# Designing an antibody against a DUF1573 domain-containing protein

The target is a DUF1573 domain-containing protein from Eubacteriales, or possibly one domain of it.

Target sequence: MDLCKKTIGKIGLVLEKTDSYSSDDTETTVFCLYITNYSEKRITGKIILRTVPPVAILPGDDIMMSVKPEGTISMEFKAVKPVDSETPGLLVIIQPDEGNEITARFEKE

Starting antibody Fv, numbered sequentially along each chain: VH: EVQLQQSGAELVKPGASVKLSCTSSGFSLIYASIQWVKQRPEEGLEWIGRIILLLGRLKYDPKFQGKATITVDTSSNTAYLQLNSLTSEDTALYYCTRIDFLTRVRHMYWGQGTLVTVSA VL: DIQMTQSPASLSASVGETVTITCRASGNINNKLSWFQQKQGKSPQLLVYSASNLADGVPSRFSGSGSGTQYSLKINSLQPEDFGTYYCQHEYNSLKTFGGGTKLEIK

Modelled complex:
């Protein structure tokens, strides 16, 4: 699955798998996550990236965000696992400073 | 630019142990595969083992199990190779190598080698 | 354990010639094979990984090929700086094994 879109309330999420490669028993998958604010107010808060089962997420899995009205931000991250491990599903958790937490689940390939 | 700096030559007695170091500059060893390779004089290369710290993976060639111990100190960004119960067969040049896996293209770096001489 | 047989053990050639070095694995290694060059008194350097991918900075006169159990390194139009010892290495199944090496000497 190379591109997935979800809209939850006033937040649009696009997850793109941009690359995948293996080296020395390590499998790396490269993602680009786009977050769009469809509301009339700036959204600030935290983005939390989790995998199920857990694998390493680089450069970090806990990112602060500030998205202006009708704005889009993007981030690249890598999921790194042993080649012999199960392909994980991804959870994107958005914790706005104001409002309810949003969880988007992106299925395994 | 020097990417991997290894410790200096060692002259040791049979039965002793030695600990060799390999310090990485400009790139964290957490994000790399770190390997050790042995080369005896006028012989080929032998793979000793590898550690992938991010994934908690450590593997040795069976002939070095019990002989070699590979560790990494992340605070000093230094990998170590400890060799135990040294014999004349352990006299060799020891290389550390680093494979960076943050990009699709394989970037691999070699240290300059550390000569270990085991002499009675 | 997968064993690697590298041939020839030594090879003499002139500048401008084309040479081929081969490695045979005792079992299928699924293209998990690298080639290294070691010049006299220097550390080895990666030339080819995953059977056919050139490492950064490696001249295009080098090429790797093969699949399954048989792999080759070809050097077109030899240059003076190409003389030295060449090694293959498999990386299959979490273990790594070097071939015995090929010493390439100037004729």
């Amino acid at each position: 699955m190379d591109l997935c879109k979800k809209t939850i309330g006033k937040i649009g999420l696009v997850l793109e798998k941009t690359d995948s490669y293996s080296s020395d028993d390590t499998e790396t998958t490269v993602f680009c996550l786009y977050i769009t604010n469809y509301s009339e107010k700036r959204i600030t808060g935290k983005i939390i990236l989790r995998t199920v089962p857990p694998v390493a997420i680089l450069p970090g899995d806990d990112i602060m965000m500030s998205v202006k009205p009708e704005g889009t931000i993007s981030m690249e991250f890598k999921a790194v696992k042993p080649v012999d491990s199960e392909t994980p599903g991804l959870l994107v958790i958005i914790q706005p400073d104001e409002g309810n937490e949003i969880t988007a689940r992106f299925e395994k390939e | 630019e020097v990417q991997l700096q290894q410790s200096g030559a060692e002259l040791v007695k049979p039965g002793a142990s030695v600990k060799l170091s390999c310090t990485s500059s400009g790139f964290s060893l957490i994000y790399a595969s770190i390997q050790w390779v042995k080369q005896r004089p006028e012989e080929g290369l032998e793979w000793i083992g590898r550690i992938i710290l991010l994934l908690g993976r450590l593997k040795y060639d069976p002939k070095f199990q019990g002989k070699a111990t590979i560790t990494v100190d992340t605070s000093s960004n230094t990998a170590y190779l400890q060799l135990n119960s040294l014999t004349s067969e352990d006299t060799a040049l020891y290389y550390c190598t680093r494979i960076d896996f943050l990009t699709r293209v394989r970037h691999m770096y070699w240290g300059q080698g550390t000569l270990v001489t085991v002499s009675a | 354990d997968i064993q690697m047989t590298q041939s020839p053990a030594s090879l003499s050639a002139s500048v401008g010639e084309t040479v081929t070095i081969t490695c045979r694995a005792s079992g299928n290694i699924n293209n998990k094979l690298s080639w290294f060059q070691q010049k006299q008194g220097k550390s080895p350097q990666l030339l080819v990984y995953s059977a056919s991918n050139l490492a950064d900075g490696v001249p295009s006169r080098f090429s790797g090929s093969g699949s399954g159990t048989q792999y080759s390194l070809k050097i077109n139009s030899l240059q003076p700086e190409d003389f030295g010892t060449y090694y293959c290495q498999h990386e299959y199944n979490s273990l790594k094994t070097f071939g015995g090496g090929t010493k390439l000497e100037i004729k």

Every structure and outcome here is a computed prediction, untested in the lab.

## Candidate 1: heavy-chain S33D

Heavy-chain S33, in CDR-H1, rests against target D24 and hydrogen-bonds to it. Replacing it with aspartate brings a large predicted loss. The complex is too uncertain to read new contacts from, but a negative charge beside D24 probably repels it. The starting design remains the current lead.

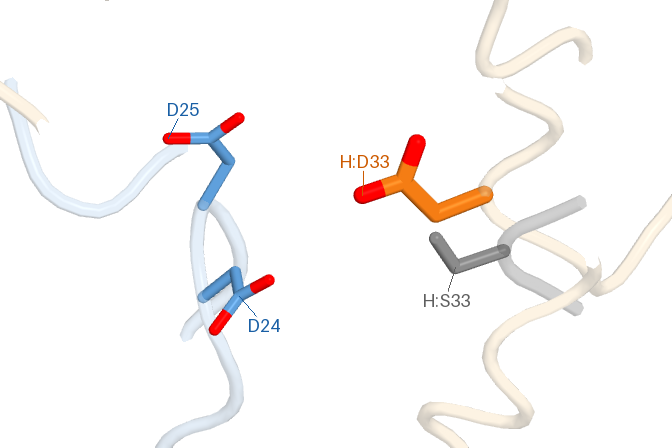
Heavy-chain S33D near target D24 and D25, with the old side chain in gray, the new one in orange and target residues in blue. In every panel, a dashed line is a polar contact in that particular model; the text follows the consensus of the predictions, so the two can differ.

## Candidate 2: heavy-chain T103I

Heavy-chain T103, in CDR-H3, only grazes target Y21. With isoleucine there, predicted binding is essentially unchanged. The new side chain also just brushes Y21, so its extra hydrophobic surface seems to go unused. T103 stays.

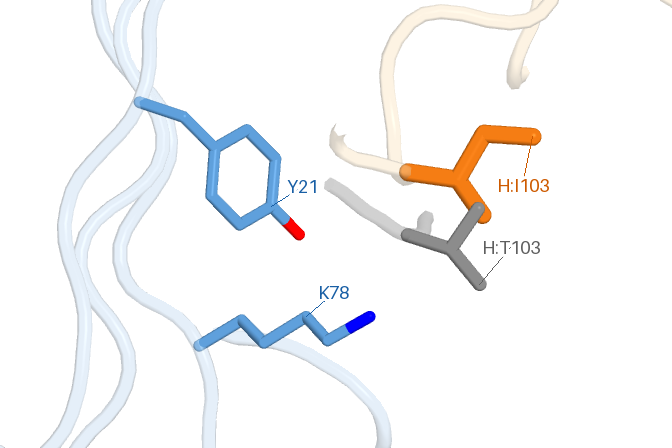
Heavy-chain T103I with target Y21 and K78.

## Candidate 3: heavy-chain M108D + light-chain N31K

Neither heavy-chain M108 in CDR-H3 nor light-chain N31 in CDR-L1 is in consistent contact with the target. Giving both a charge makes a poorer predicted binder, and the pair is dropped.

The new residues do not engage the target either, though heavy-chain L54 slips away from target L58. The effect may be indirect, and it cannot be assigned to either replacement alone.

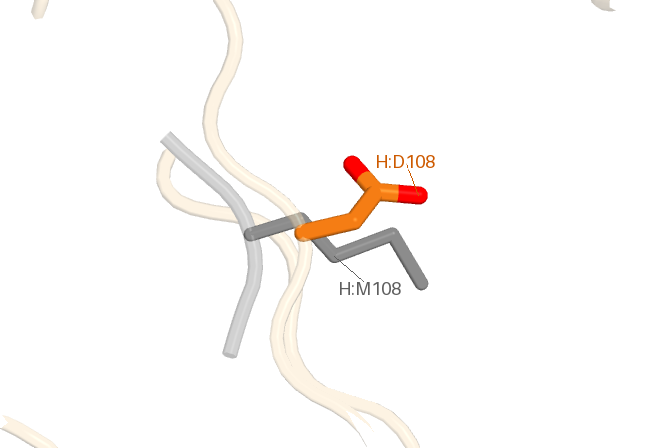
Heavy-chain M108D, with no target residue near enough to draw.

## Candidate 4: heavy-chain F101M

The ring of heavy-chain F101, in CDR-H3, lies against target T26 and V80. The methionine version ranks about level with the current lead. It holds on to T26 but not V80, suggesting that a flexible hydrophobic side chain can do enough of the ring's job. With nothing gained, F101 stays.

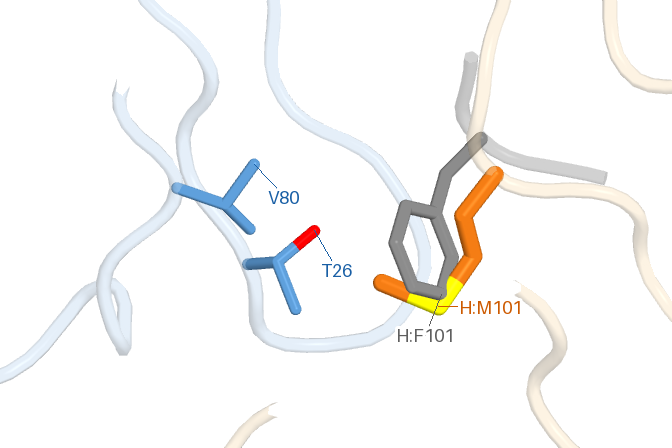
Heavy-chain F101M with target T26 and V80.

## Candidate 5: heavy-chain S33D + R50I

Heavy-chain S33 hydrogen-bonds to target D24, while heavy-chain R50, in CDR-H2, forms salt bridges with D24 and D25. The double replacement is predicted to bind worse and is set aside.

No reliable binding arrangement emerges. Adding an acid and removing a base plausibly suits this acidic loop badly. Still, the loss is smaller than with S33D alone, so it says little about how much R50 matters.

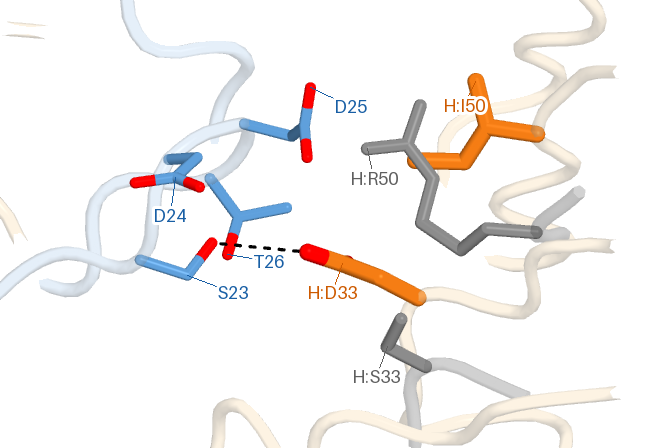
Heavy-chain S33D + R50I beside target S23, D24, D25 and T26.

## Candidate 6: heavy-chain R57M

Heavy-chain R57, in CDR-H2, leans on target P82 and forms a salt bridge with D84. Methionine here gives a predicted gain, and this candidate becomes the current lead.

M57 gives up the salt bridge, keeps P82 and also touches target D25. Light-chain K96 picks up a salt bridge to D25, while light-chain S94 loses its hydrogen bond there and heavy-chain L54 loses target L58. A slim nonpolar side chain may suit the proline better, and an exposed salt bridge is often worth little because water competes for both charges.

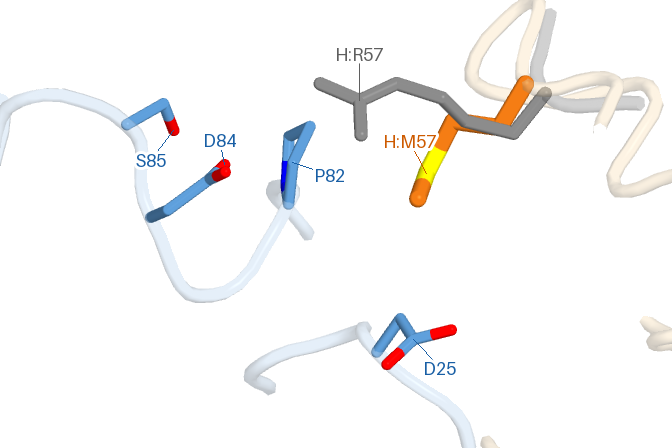
Heavy-chain R57M with target D25, P82 and D84.

## Candidate 7: light-chain N93Q

Light-chain N93 sits in CDR-L3 with no lasting hold on the target. Lengthening it to glutamine makes no real difference to predicted binding. The longer amide finds no steady partner either, and the current lead stands.

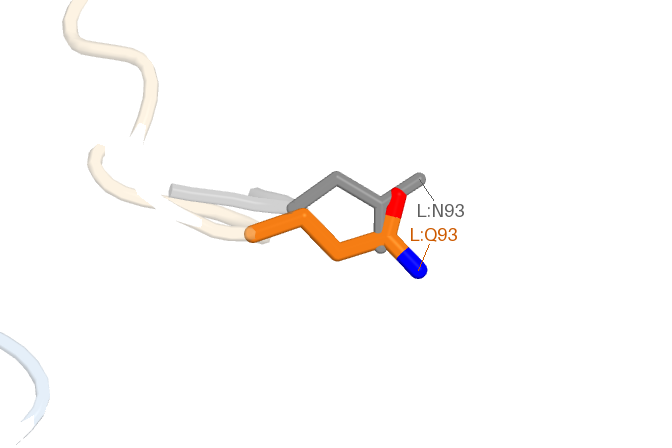
Light-chain N93Q, with no target residue close enough to show.

## Candidate 8: heavy-chain R106E

Heavy-chain R106, in CDR-H3, makes only glancing contact with target S23 and D24. With its charge reversed, the design ranks far lower and is discarded.

E106 does hydrogen-bond to S23, and light-chain S94 regains its bond to target D25. However, light-chain K96 loses its salt bridge to D25, and light-chain E91 ends up close to that same aspartate. Another acid beside the acidic loop probably costs much more than the hydrogen bonds return.

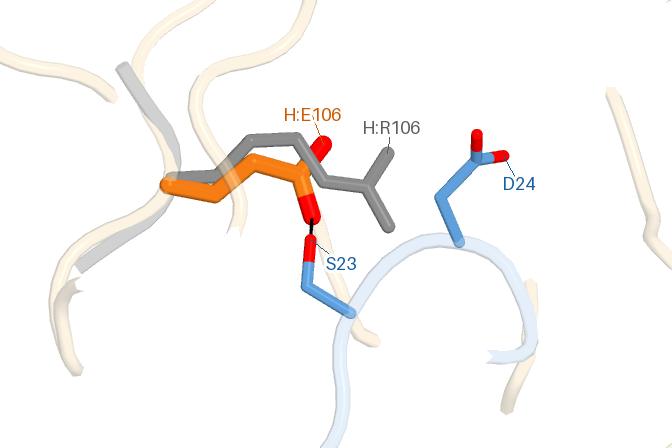
Heavy-chain R106E with target S23 and D24.

## Candidate 9: heavy-chain I99T + light-chain K96R

Heavy-chain I99, in CDR-H3, presses against target D24, and light-chain K96, in CDR-L3, pairs with both D24 and D25. Together the replacements leave predicted binding about where it was, so neither is kept.

T99 still touches D24, R96 bridges only to D25, and heavy-chain F101 loses target V80. Retaining a positive charge by the loop may be enough, though opposing effects could also be cancelling.

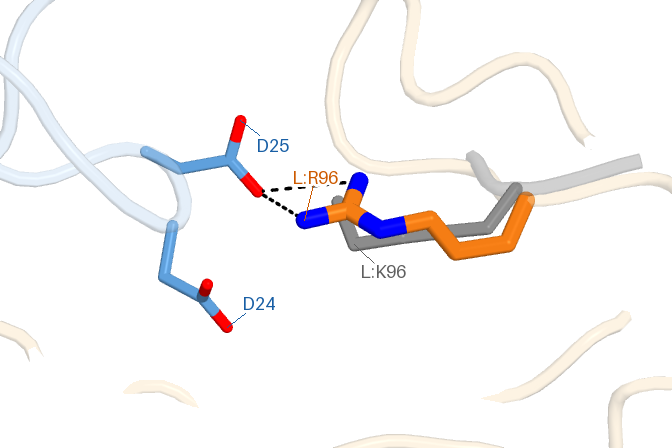
Light-chain K96R with target D24 and D25.

## Candidate 10: heavy-chain L55F

Heavy-chain L55, in CDR-H2, nestles among target T26, V80, K81 and P82. Phenylalanine makes a poorer predicted binder. It touches the same residues, so the contacts do not explain the loss, although a broad, rigid ring may fit less comfortably than branched leucine. L55 stays.

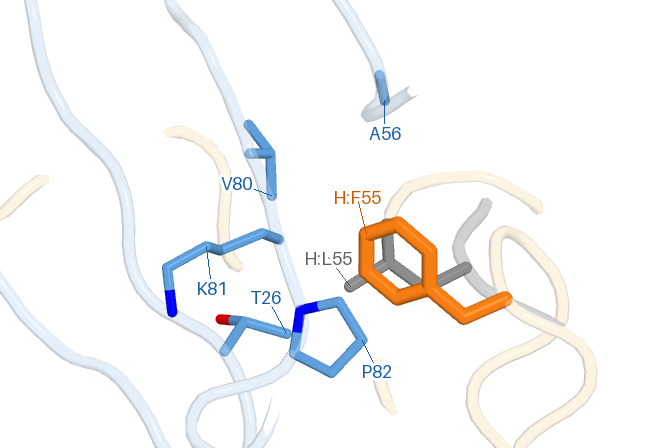
Heavy-chain L55F among target T26, V80, K81 and P82.

## Candidate 11: heavy-chain L102G

Heavy-chain L102, in CDR-H3, makes backbone hydrogen bonds with target Y21 and K78, and its side chain meets L58. Removing that side chain brings a predicted loss, so leucine is retained.

The backbone bonds survive, but the L58 contact goes. Heavy-chain L55 also loses target K81, heavy-chain F101 loses T26, and heavy-chain R104 loses its hydrogen bond to the S20 backbone. Glycine's flexibility probably loosens the loop on top of removing hydrophobic packing.

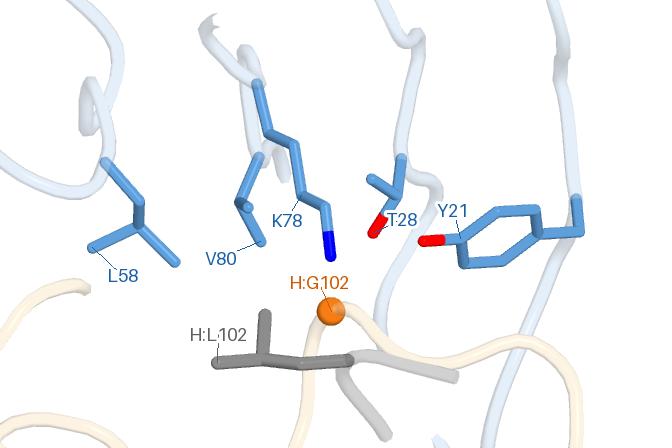
Heavy-chain L102G with target Y21, L58 and K78.

## Candidate 12: light-chain E91T + N93Q

Both positions are in CDR-L3. In the current lead, light-chain E91 skims target D25, and light-chain N93 has no steady partner. This pair is predicted to bind better and takes over as the current lead.

T91 sits against target D24 and hydrogen-bonds to it, while Q93 only brushes D24 and D25. On the heavy chain, R106 gains a salt bridge to D24, I52 meets D25 and L54 recovers L58. In exchange, heavy-chain S33 and light-chain K96 lose their bonds to D24, and heavy-chain M57 leaves D25.

Since N93Q alone was neutral on the same background, E91T is the likely driver. It swaps a repelling charge for a hydroxyl that can donate a hydrogen bond to aspartate.

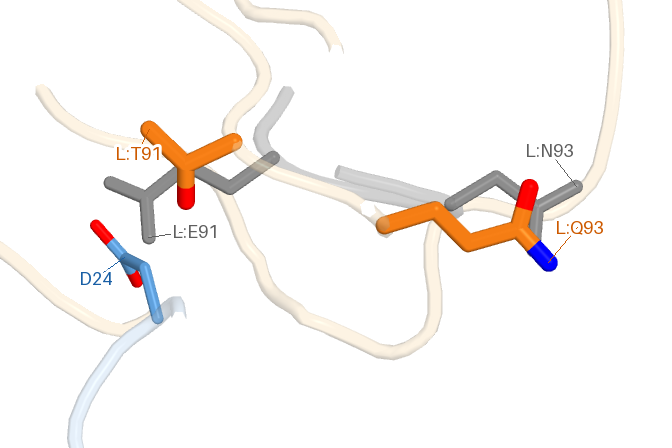
Light-chain E91T + N93Q with target D24.

## Candidate 13: heavy-chain M108E

Heavy-chain M108 still has no consistent contact with the target. With glutamate in its place, the design ranks higher and becomes the current lead.

E108 does not engage the target either, so the contacts leave the gain unexplained. Aspartate here was part of the predicted loss in candidate 3, but it came with another replacement on an earlier background. There is no clear rule for acids at this position.

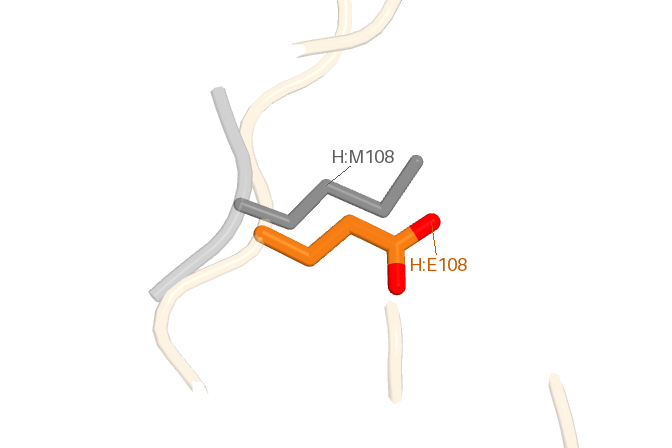
Heavy-chain M108E, with no target residue within drawing range.

## Candidate 14: light-chain T91E

Light-chain T91 touches target D24 and hydrogen-bonds to it. Restoring the original glutamate causes a large predicted loss, and T91 stays.

E91 puts its negative charge close to D24. Heavy-chain R106 loses its salt bridge to D24, while light-chain K96 and heavy-chain I52 lose D25. Renewed contacts from heavy-chain S33 and R50 to D24, and from heavy-chain M57 to D25, evidently do not compensate. This single replacement isolates position 91 and supports charge repulsion as the explanation.

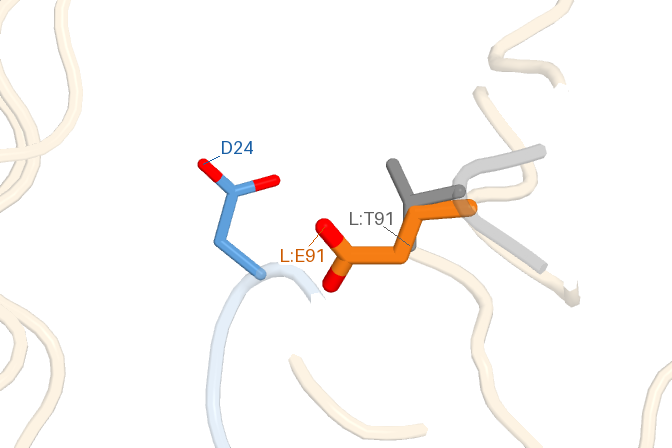
Light-chain T91E with target D24.

## Candidate 15: heavy-chain R106I

Heavy-chain R106 now forms a salt bridge with target D24. Isoleucine in its place is a roughly equal predicted binder, so the current lead holds.

I106 rests on target S23, and heavy-chain L102 gains contact with V80, which may offset the missing salt bridge. Taken with candidate 8, this suggests that avoiding a negative charge here matters more than supplying a positive one.

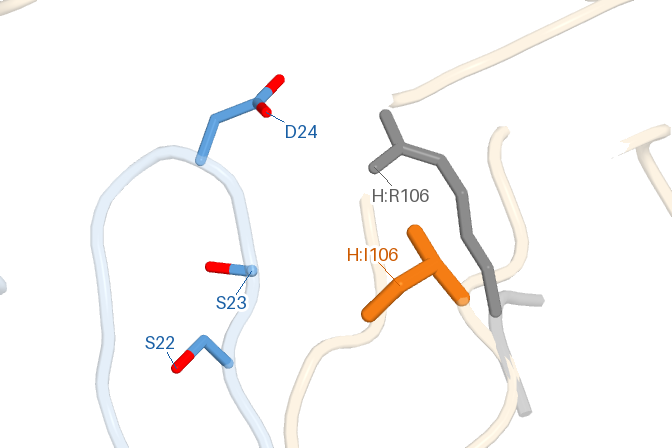
Heavy-chain R106I with target S22, S23 and D24.

## Candidate 16: heavy-chain M57Y

Heavy-chain M57 lies against target P82. The tyrosine version is predicted to bind worse and is not kept.

Y57 still meets P82, and heavy-chain R50 adds packing against target D25, so no lost contact accounts for the result. With methionine favored over both arginine and tyrosine, the site may prefer a side chain that is both uncharged and flexible.

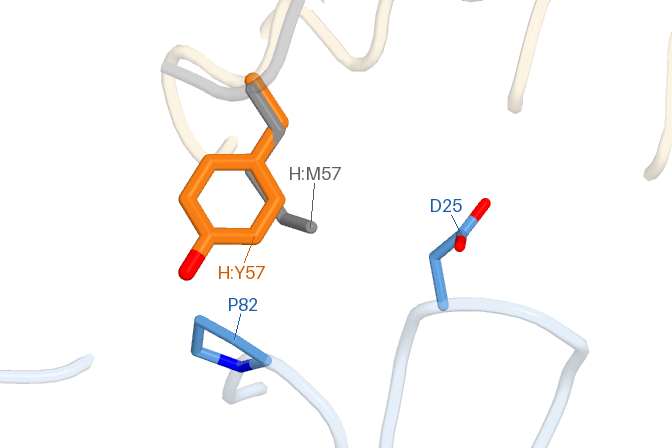
Heavy-chain M57Y with target D25 and P82.

## The final design

The best design overall is candidate 13, carrying heavy-chain R57M + M108E and light-chain E91T + N93Q. It is predicted to bind far better than the starting antibody, though its modelled interface is only moderately certain.

Final sequence: VH: EVQLQQSGAELVKPGASVKLSCTSSGFSLIYASIQWVKQRPEEGLEWIGRIILLLGMLKYDPKFQGKATITVDTSSNTAYLQLNSLTSEDTALYYCTRIDFLTRVRHEYWGQGTLVTVSA VL: DIQMTQSPASLSASVGETVTITCRASGNINNKLSWFQQKQGKSPQLLVYSASNLADGVPSRFSGSGSGTQYSLKINSLQPEDFGTYYCQHTYQSLKTFGGGTKLEIK

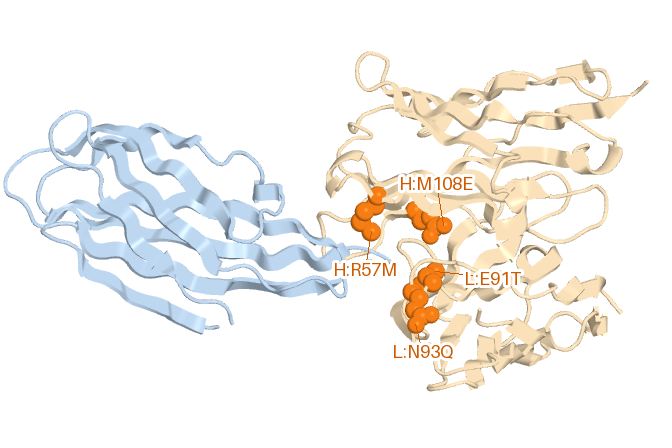
The whole final complex, with the target in pale blue, the antibody in pale orange and side chains that differ from the start as orange spheres.

## What this target wants

Around the acidic loop at target D24 and D25, the predictions favor hydrogen-bond donors and positive charges. Light-chain T91 and heavy-chain R106 engage D24, while heavy-chain R50 and light-chain K96 pair with D25. Isoleucine is tolerated at heavy-chain 106, so not every salt bridge looks essential.

On the neighbouring strands, they favor hydrophobic side chains. Heavy-chain Y31, L54, L55, M57, F101 and L102 cover target T26, A56, L58, V80, K81 and P82. Leucine is preferred to phenylalanine at heavy-chain 55, and methionine to arginine or tyrosine at heavy-chain 57. CDR-H3 adds backbone hydrogen bonds from F101 to target T28 and from L102 to Y21 and K78, while heavy-chain R104, never varied, pairs with target D19. Glutamate is also favored at heavy-chain 108, for reasons the contacts do not reveal.

The predictions argue against glycine at heavy-chain 102 and, most strongly, against acids facing the target's aspartate loop. Each large predicted loss comes from placing one there, at heavy-chain 33, heavy-chain 106 or light-chain 91.